# Minibinder design against immunity protein 74

The target was immunity protein 74 of a polymorphic toxin system from Pseudomonadota.

Target sequence, possibly a single domain: MTYTVLMVSRGEIVLSDGKRTVRAPGEALSSGVDNGPAFVVYVDSMKYVEPQGDGETIDNATREAVISAITDYFLSRRTTVDFES

Starting binder sequence: MSERERALRAEVERRLEAIEEAYESGEDHAPYRVKRLKRLVKKYGDTPSVRELFREYGDVYERYVKRAFQ

Here is the predicted structure of the unmutated complex.
């Protein structure tokens, strides 16, 4: 399965594989403060959301696919992301 | 106030707002936002601007943040 980033806000990333939608809560990190990652994702709080889900926690296979997609998204923008659990 | 201090103040303020929103919405990630705020303040120090923000957001600080900083 291949997830694509649909939206990044200050507090979450939304992804889809064309069938299911995942909300990855997190936090945008200001580059004006330091040179660290641009975002942190709270990996234990990622959920399937509407229309296909009802807020249930994603399974491990989806977690790995979402982490990969998020990492690639930020890498293509020449920055990094932290994953926190 | 320096540009770095201004950026830090703005960042802490945004994080306090996000902490309040997460707790009041019942989000299970709310404690992680507090943990990140603690790391930020620890890394850059307790500036006068940050202390002023904690007073301005005193209700958020007392309800959700203070225990993590003790």
């Amino acid at each position: 399965m291949t997830y694509t980033v649909l939206m990044v806000s200050r507090g979450e990333i939304v992804l889809s594989d064309g069938k299911r939608t995942v909300r990855a809560p997190g936090e945008a990190l200001s580059s004006g403060v330091d040179n660290g990652p641009a975002f942190v994702v709270y990996v234990d709080s990622m959920k399937y959301v509407e229309p296909q889900g009802d807020g249930e926690t994603i399974d491990n296979a989806t977690r790995e696919a979402v982490i990969s997609a998020i990492t690639d998204y930020f890498l293509s923008r020449r920055t990094t992301v932290d994953f926190e659990s | 106030m320096s540009e770095r201090e201004r950026a830090l103040r703005a960042e802490v303020e945004r994080r306090l707002e996000a902490i309040e929103e997460a707790y009041e919405s019942g989000e299970d990630h709310a404690p992680y936002r507090v943990k990140r705020l603690k790391r930020l303040v620890k890394k850059y120090g307790d500036t006068p601007s940050v202390r002023e923000l904690f007073r301005e957001y005193g209700d958020v600080y007392e309800r959700y943040v203070k225990r993590a900083f003790q």

All structures and outcomes described here are computed predictions, unverified by experiment.

## Helix 2 and its helix 1 partners

After the first round's binder swaps, R4E and K35G, predicted affinity was lower. R4, on helix 1, had grazed target V33, and K35, on helix 2, had formed a salt bridge with target E84. The variant could not be placed reliably. Glycine may have loosened the helix as well as removing the bridge, but neither swap was tested alone.

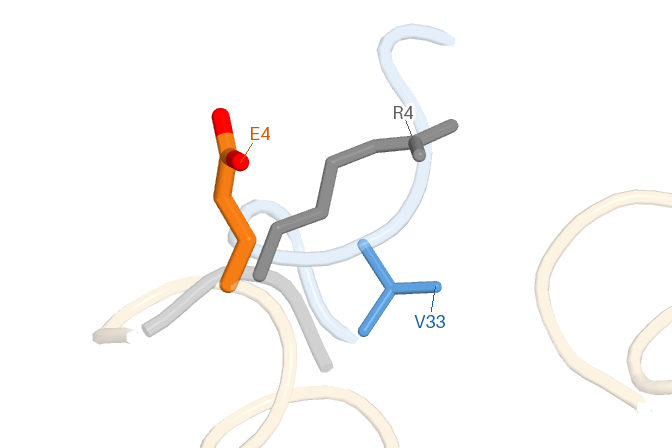
R4E near target V33, with the old side chain gray, the new one orange and target residues blue. The close-ups each come from a single predicted structure, whose polar contacts are dashed; only those that persist from model to model count as bonds in the text.

For the Y32F and R33Y variant, modelled binding probably deteriorated. Y32 had rested against target Y42 and S85. R33 had hydrogen-bonded to the backbone of target G11 and G26, paired with target E27 and leaned on target Y42. No dependable pose emerged to show what replaced these contacts.

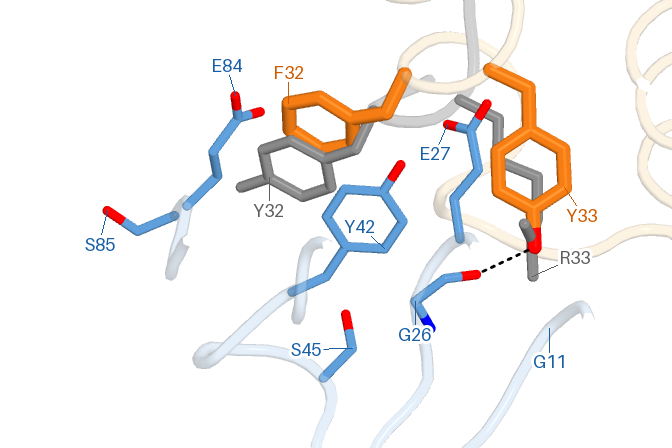
Y32F and R33Y with target G11, G26, E27, Y42 and S85.

It seemed that R14D with R33Y left predicted affinity lower, again without a reliable pose. Aspartate might have relieved the repulsion between binder R14 and target R10, but any benefit was hidden. R33Y, shared with the previous round, became the likelier suspect.

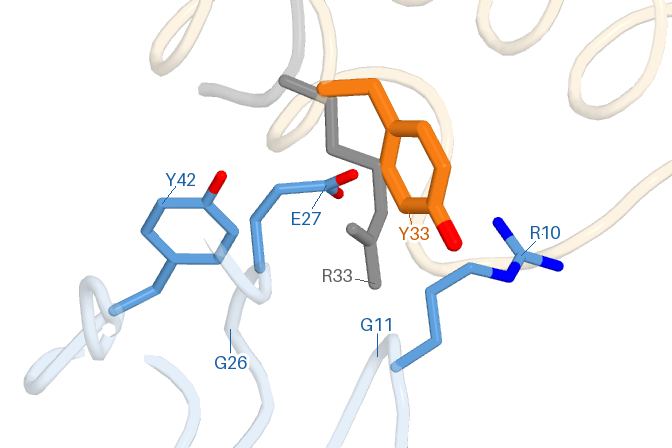
R33Y with target R10, G11, G26, E27 and Y42.

The modelled interaction of the R36Y variant kept roughly the strength of the parent sequence. Arginine had contacted target V40 and Y42 and formed a salt bridge with target E84. Tyrosine lay against target L29, V40 and D82, hydrogen-bonding to the last. With contacts also gained and lost elsewhere, the trade appeared even, and the starting design remained the parent sequence.

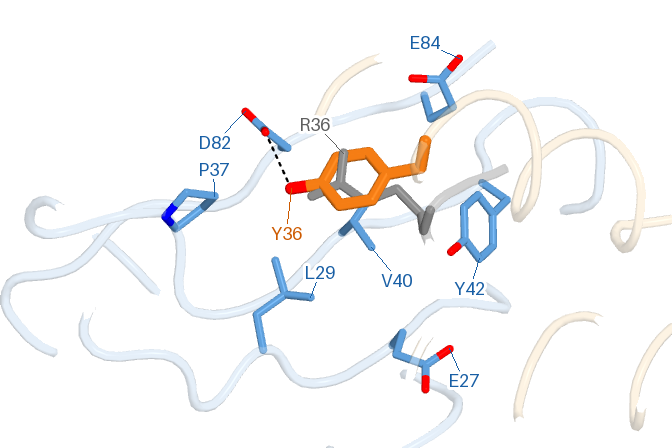
R36Y among target L29, V40, Y42, D82 and E84.

## The surface around target Y42

After S25R and Y32Q, predicted affinity was higher, and both swaps entered the parent sequence. Binder position 25 had no lasting target contact in either form, while Q32 stayed on target Y42 and lost the tyrosine's packing against target S85. The contacts did not explain the gain.

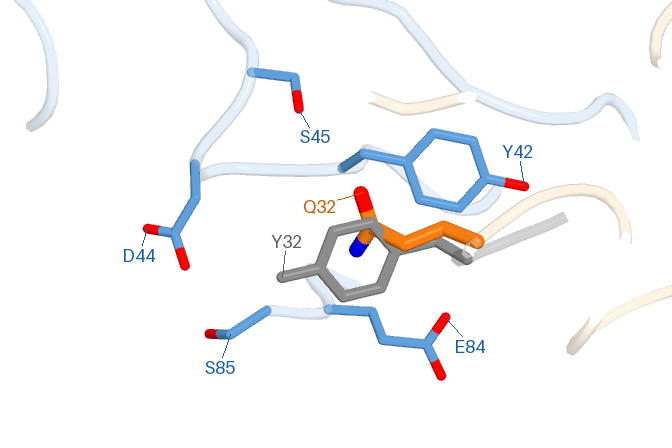
Y32Q beside target Y42, D44, S45 and S85.

For the R33H variant, computed binding deteriorated sharply, and no trustworthy pose was found. Histidine is short and mostly uncharged, so it presumably could not reproduce arginine's bonds to target G11, G26 and E27.

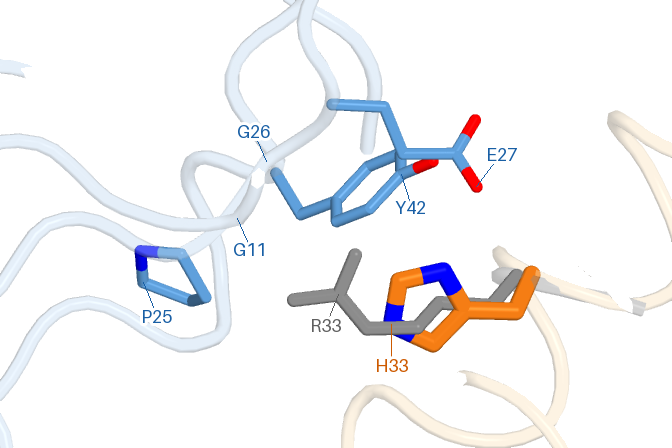
R33H with target G11, G26, E27 and Y42.

R33M appeared to leave predicted affinity higher, and it was carried forward. Methionine gave up the hydrogen bonds and salt bridge but settled against target E27 and Y42, while binder E11 gained contact with target S30 and V33. Arginine's polar bonds were evidently dispensable. A slender, flexible chain may have fitted where the rings of histidine and tyrosine did not, and methionine would cost less than arginine to remove from water.

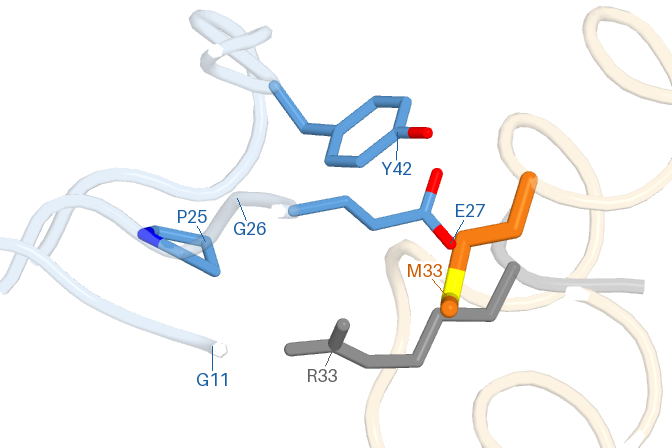
R33M with target P25, G26, E27 and Y42.

## The binder loop and the target's C-terminus

The D28P variant's modelled interaction lost strength against the parent sequence. In the binder loop, D28 had made a hydrogen bond to target S45 and a salt bridge with target K47, whereas proline only brushed S45. Losing those polar contacts, and perhaps stiffening the loop, was the likely cost.

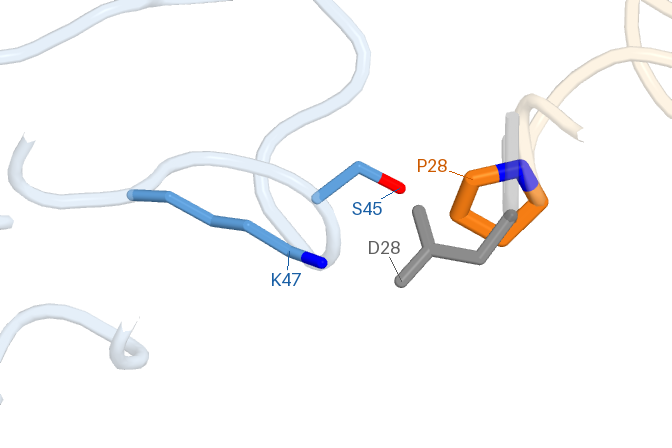
D28P opposite target S45 and K47.

After K35R, predicted affinity was higher, and the swap was kept. In this parent sequence, lysine had only skimmed target E84 and S85. Arginine hydrogen-bonded to the backbone of target S85, plausibly because of its longer reach.

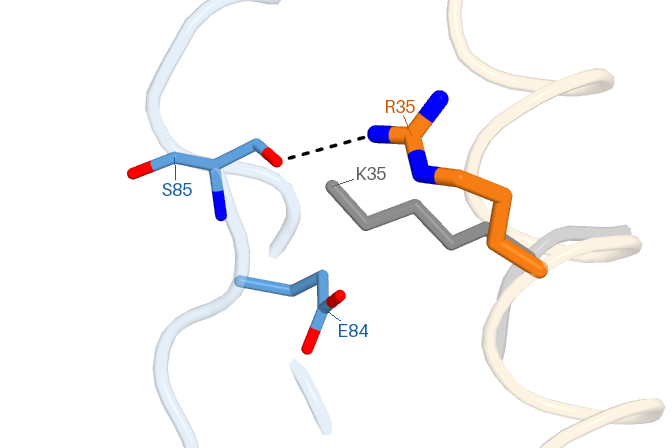
K35R beside target E84 and S85.

## Both helices around target L29 and V33

For the E11Q and E27K variant, modelled binding deteriorated greatly. Binder E11 had hydrogen-bonded to the backbone of target S30 and sat against target S30 and V33, but glutamine scarcely reached target G32 and V33. Reversing the charge of binder E27 removed its salt bridge with target R23. Either loss could have mattered, and new contacts from binder R15 and Q32 did not compensate.

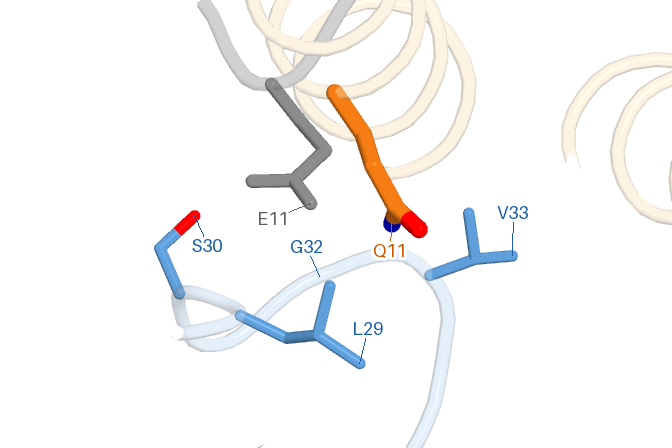
E11Q along target L29, S30, G32 and V33.

It seemed that L8I with R36K left predicted affinity much lower. Isoleucine lost most of leucine's contact with target V33. Lysine kept target V40 and the salt bridge to target D82, but lost the bridge to target E84. Tyrosine had earlier given up that bridge without a net penalty, so its loss may not have been the whole explanation.

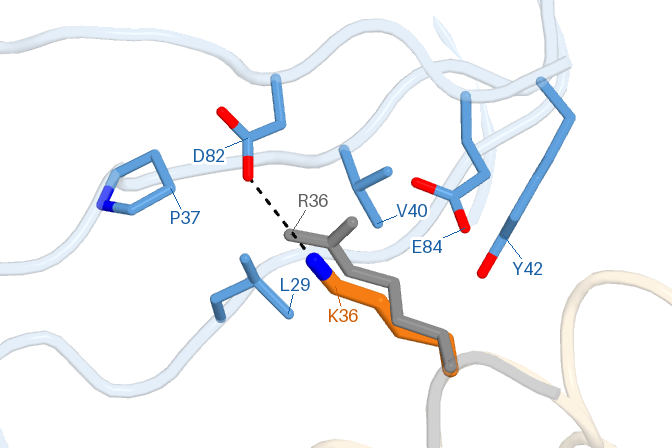
R36K with target V40, D82 and E84.

The computed interaction of the E21L and R36Y variant gained strength over the parent sequence, and both swaps were adopted. Binder position 21 made no stable target contact before or after. Y36 exchanged arginine's salt bridges for a broad seat on target L29, V40, D82 and E84, with a hydrogen bond to D82. Elsewhere, binder R4 paired with target D34, and binder E27 lost its bridge to target R23. A ring with a polar tip plausibly suited this partly hydrophobic, partly acidic patch. However, R36Y alone had been about neutral, so the gain may have depended on E21L or on the swaps kept in between.

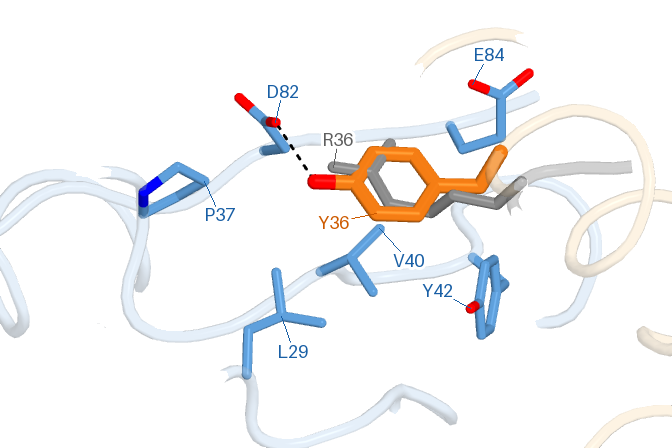
R36Y with target L29, P37, V40, D82 and E84.

After E11W and R14Q, predicted affinity was lower. Tryptophan touched target L29 and V33 but lacked glutamate's bond to the backbone of target S30, although Q14 now hydrogen-bonded to that serine. Binder R4 also lost hold of target D34, suggesting that the bulky ring may have shifted helix 1.

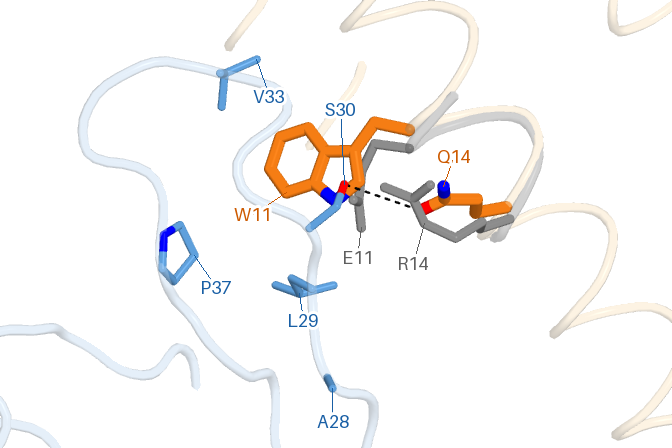
E11W and R14Q near target L29, S30 and V33.

## Target Y42 and the loop from L29 to D34

For the H29L variant, modelled binding deteriorated steeply. Binder H29 had nestled against target P25 and Y42, and the variant had no credible pose. A flat ring may have matched those cyclic side chains better than branched leucine could.

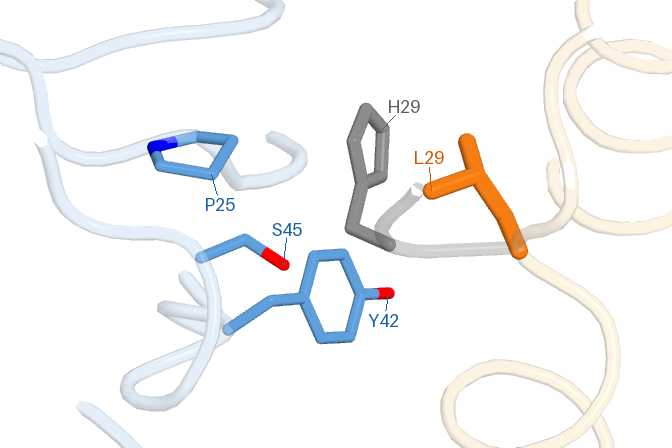
H29L, laid onto the earlier design's pose, with target P25, Y42 and S45.

E11L with Q32H appeared to leave predicted affinity higher, and both joined the parent sequence. L11 dropped the bond to target S30 but stayed on target L29, a natural hydrophobic partner. H32 remained against target Y42 and S85, trading glutamine's hydrogen bonds to target V43, D44 and S45 for bonding to the backbone of S85. The credit could not be divided between the swaps.

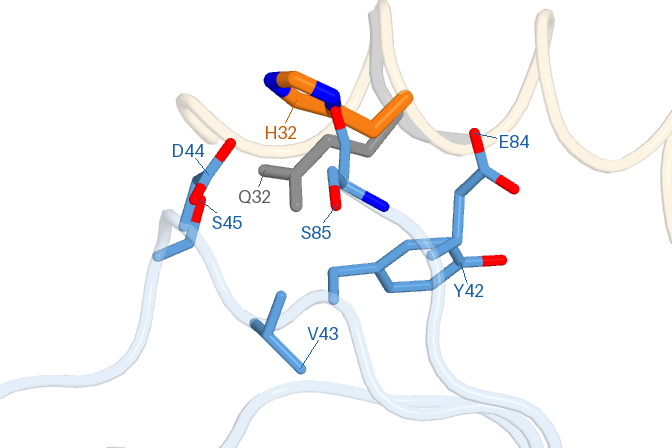
Q32H among target Y42, V43, D44, S45 and S85.

The R4V variant's predicted interaction lost strength against the parent sequence. Short, uncharged valine could not sustain arginine's packing and salt bridge with target D34, and binder Y44 lost contact with D34 too. This suggested that R4 had helped hold the target loop in place.

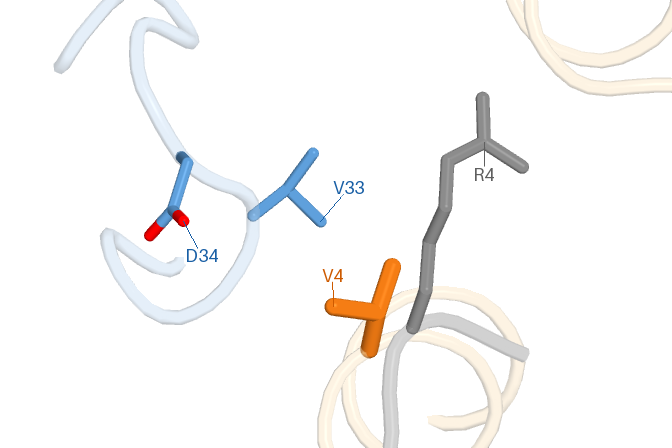
R4V near target V33 and D34.

After L11V and R39W, predicted affinity was far lower, and the variant could not be positioned with confidence. L11 had rested on target L29, while R39 had formed salt bridges with target D82 and E84 and bonded to the backbone of target F83. Tryptophan could not supply that charge, and valine may have been too short, but their effects were not separated.

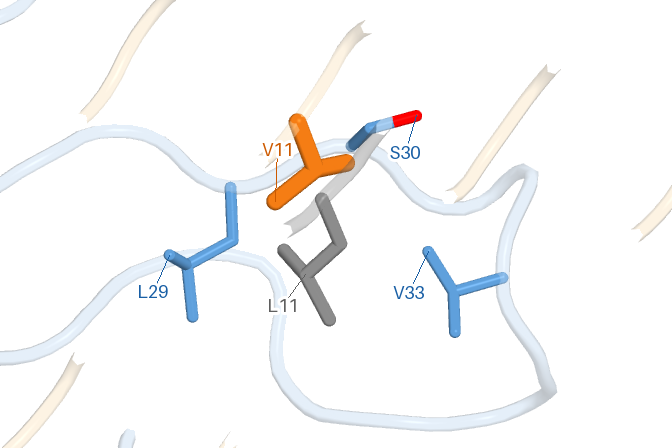
L11V beside target L29, S30 and V33.

## The whole interface

The best design carried E11L, E21L, S25R, Y32H (by way of glutamine), R33M, K35R and R36Y. Its interface was modelled with confidence, and its predicted binding was far better than that of the starting design.

Best binder sequence: MSERERALRALVERRLEAIELAYERGEDHAPHMVRYLKRLVKKYGDTPSVRELFREYGDVYERYVKRAFQ

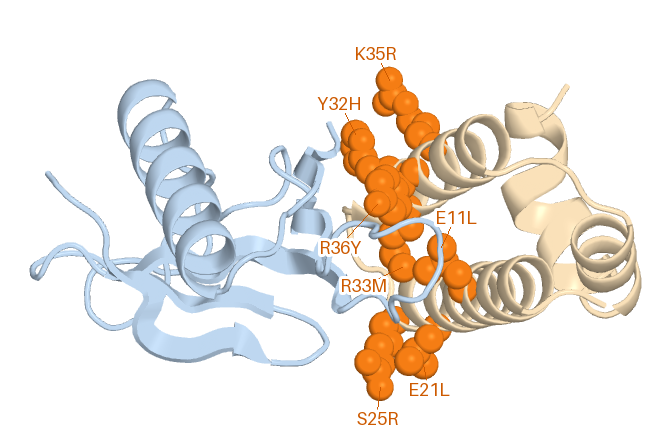
The final complex, with the target pale blue, the binder pale orange and side chains that differ from the start as orange spheres.

The predictions favored close packing of helix 2 around target Y42, using histidine at binder position 29 and flexible methionine at 33. Toward the target's acidic C-terminus, they favored arginine at binder position 35. At the edges, they favored binder R4 against target D34 and binder D28 against target S45 and K47. Each of these preferences rested on a single swap.

Support was less direct for binder H32 beside target Y42, tyrosine at binder position 36 over target L29 and V40, binder R39 facing target D82 and E84, and leucines at binder positions 8 and 11 facing the target loop, because it came from paired swaps. Binder L21 and R25 were carried along without a clear interface role.

The predictions disfavored histidine, and probably tyrosine, at binder position 33, as well as leucine at 29, proline at 28 and valine at 4. Overall, they favored matching charges around the rim of the site and well-fitting, uncharged side chains at its center.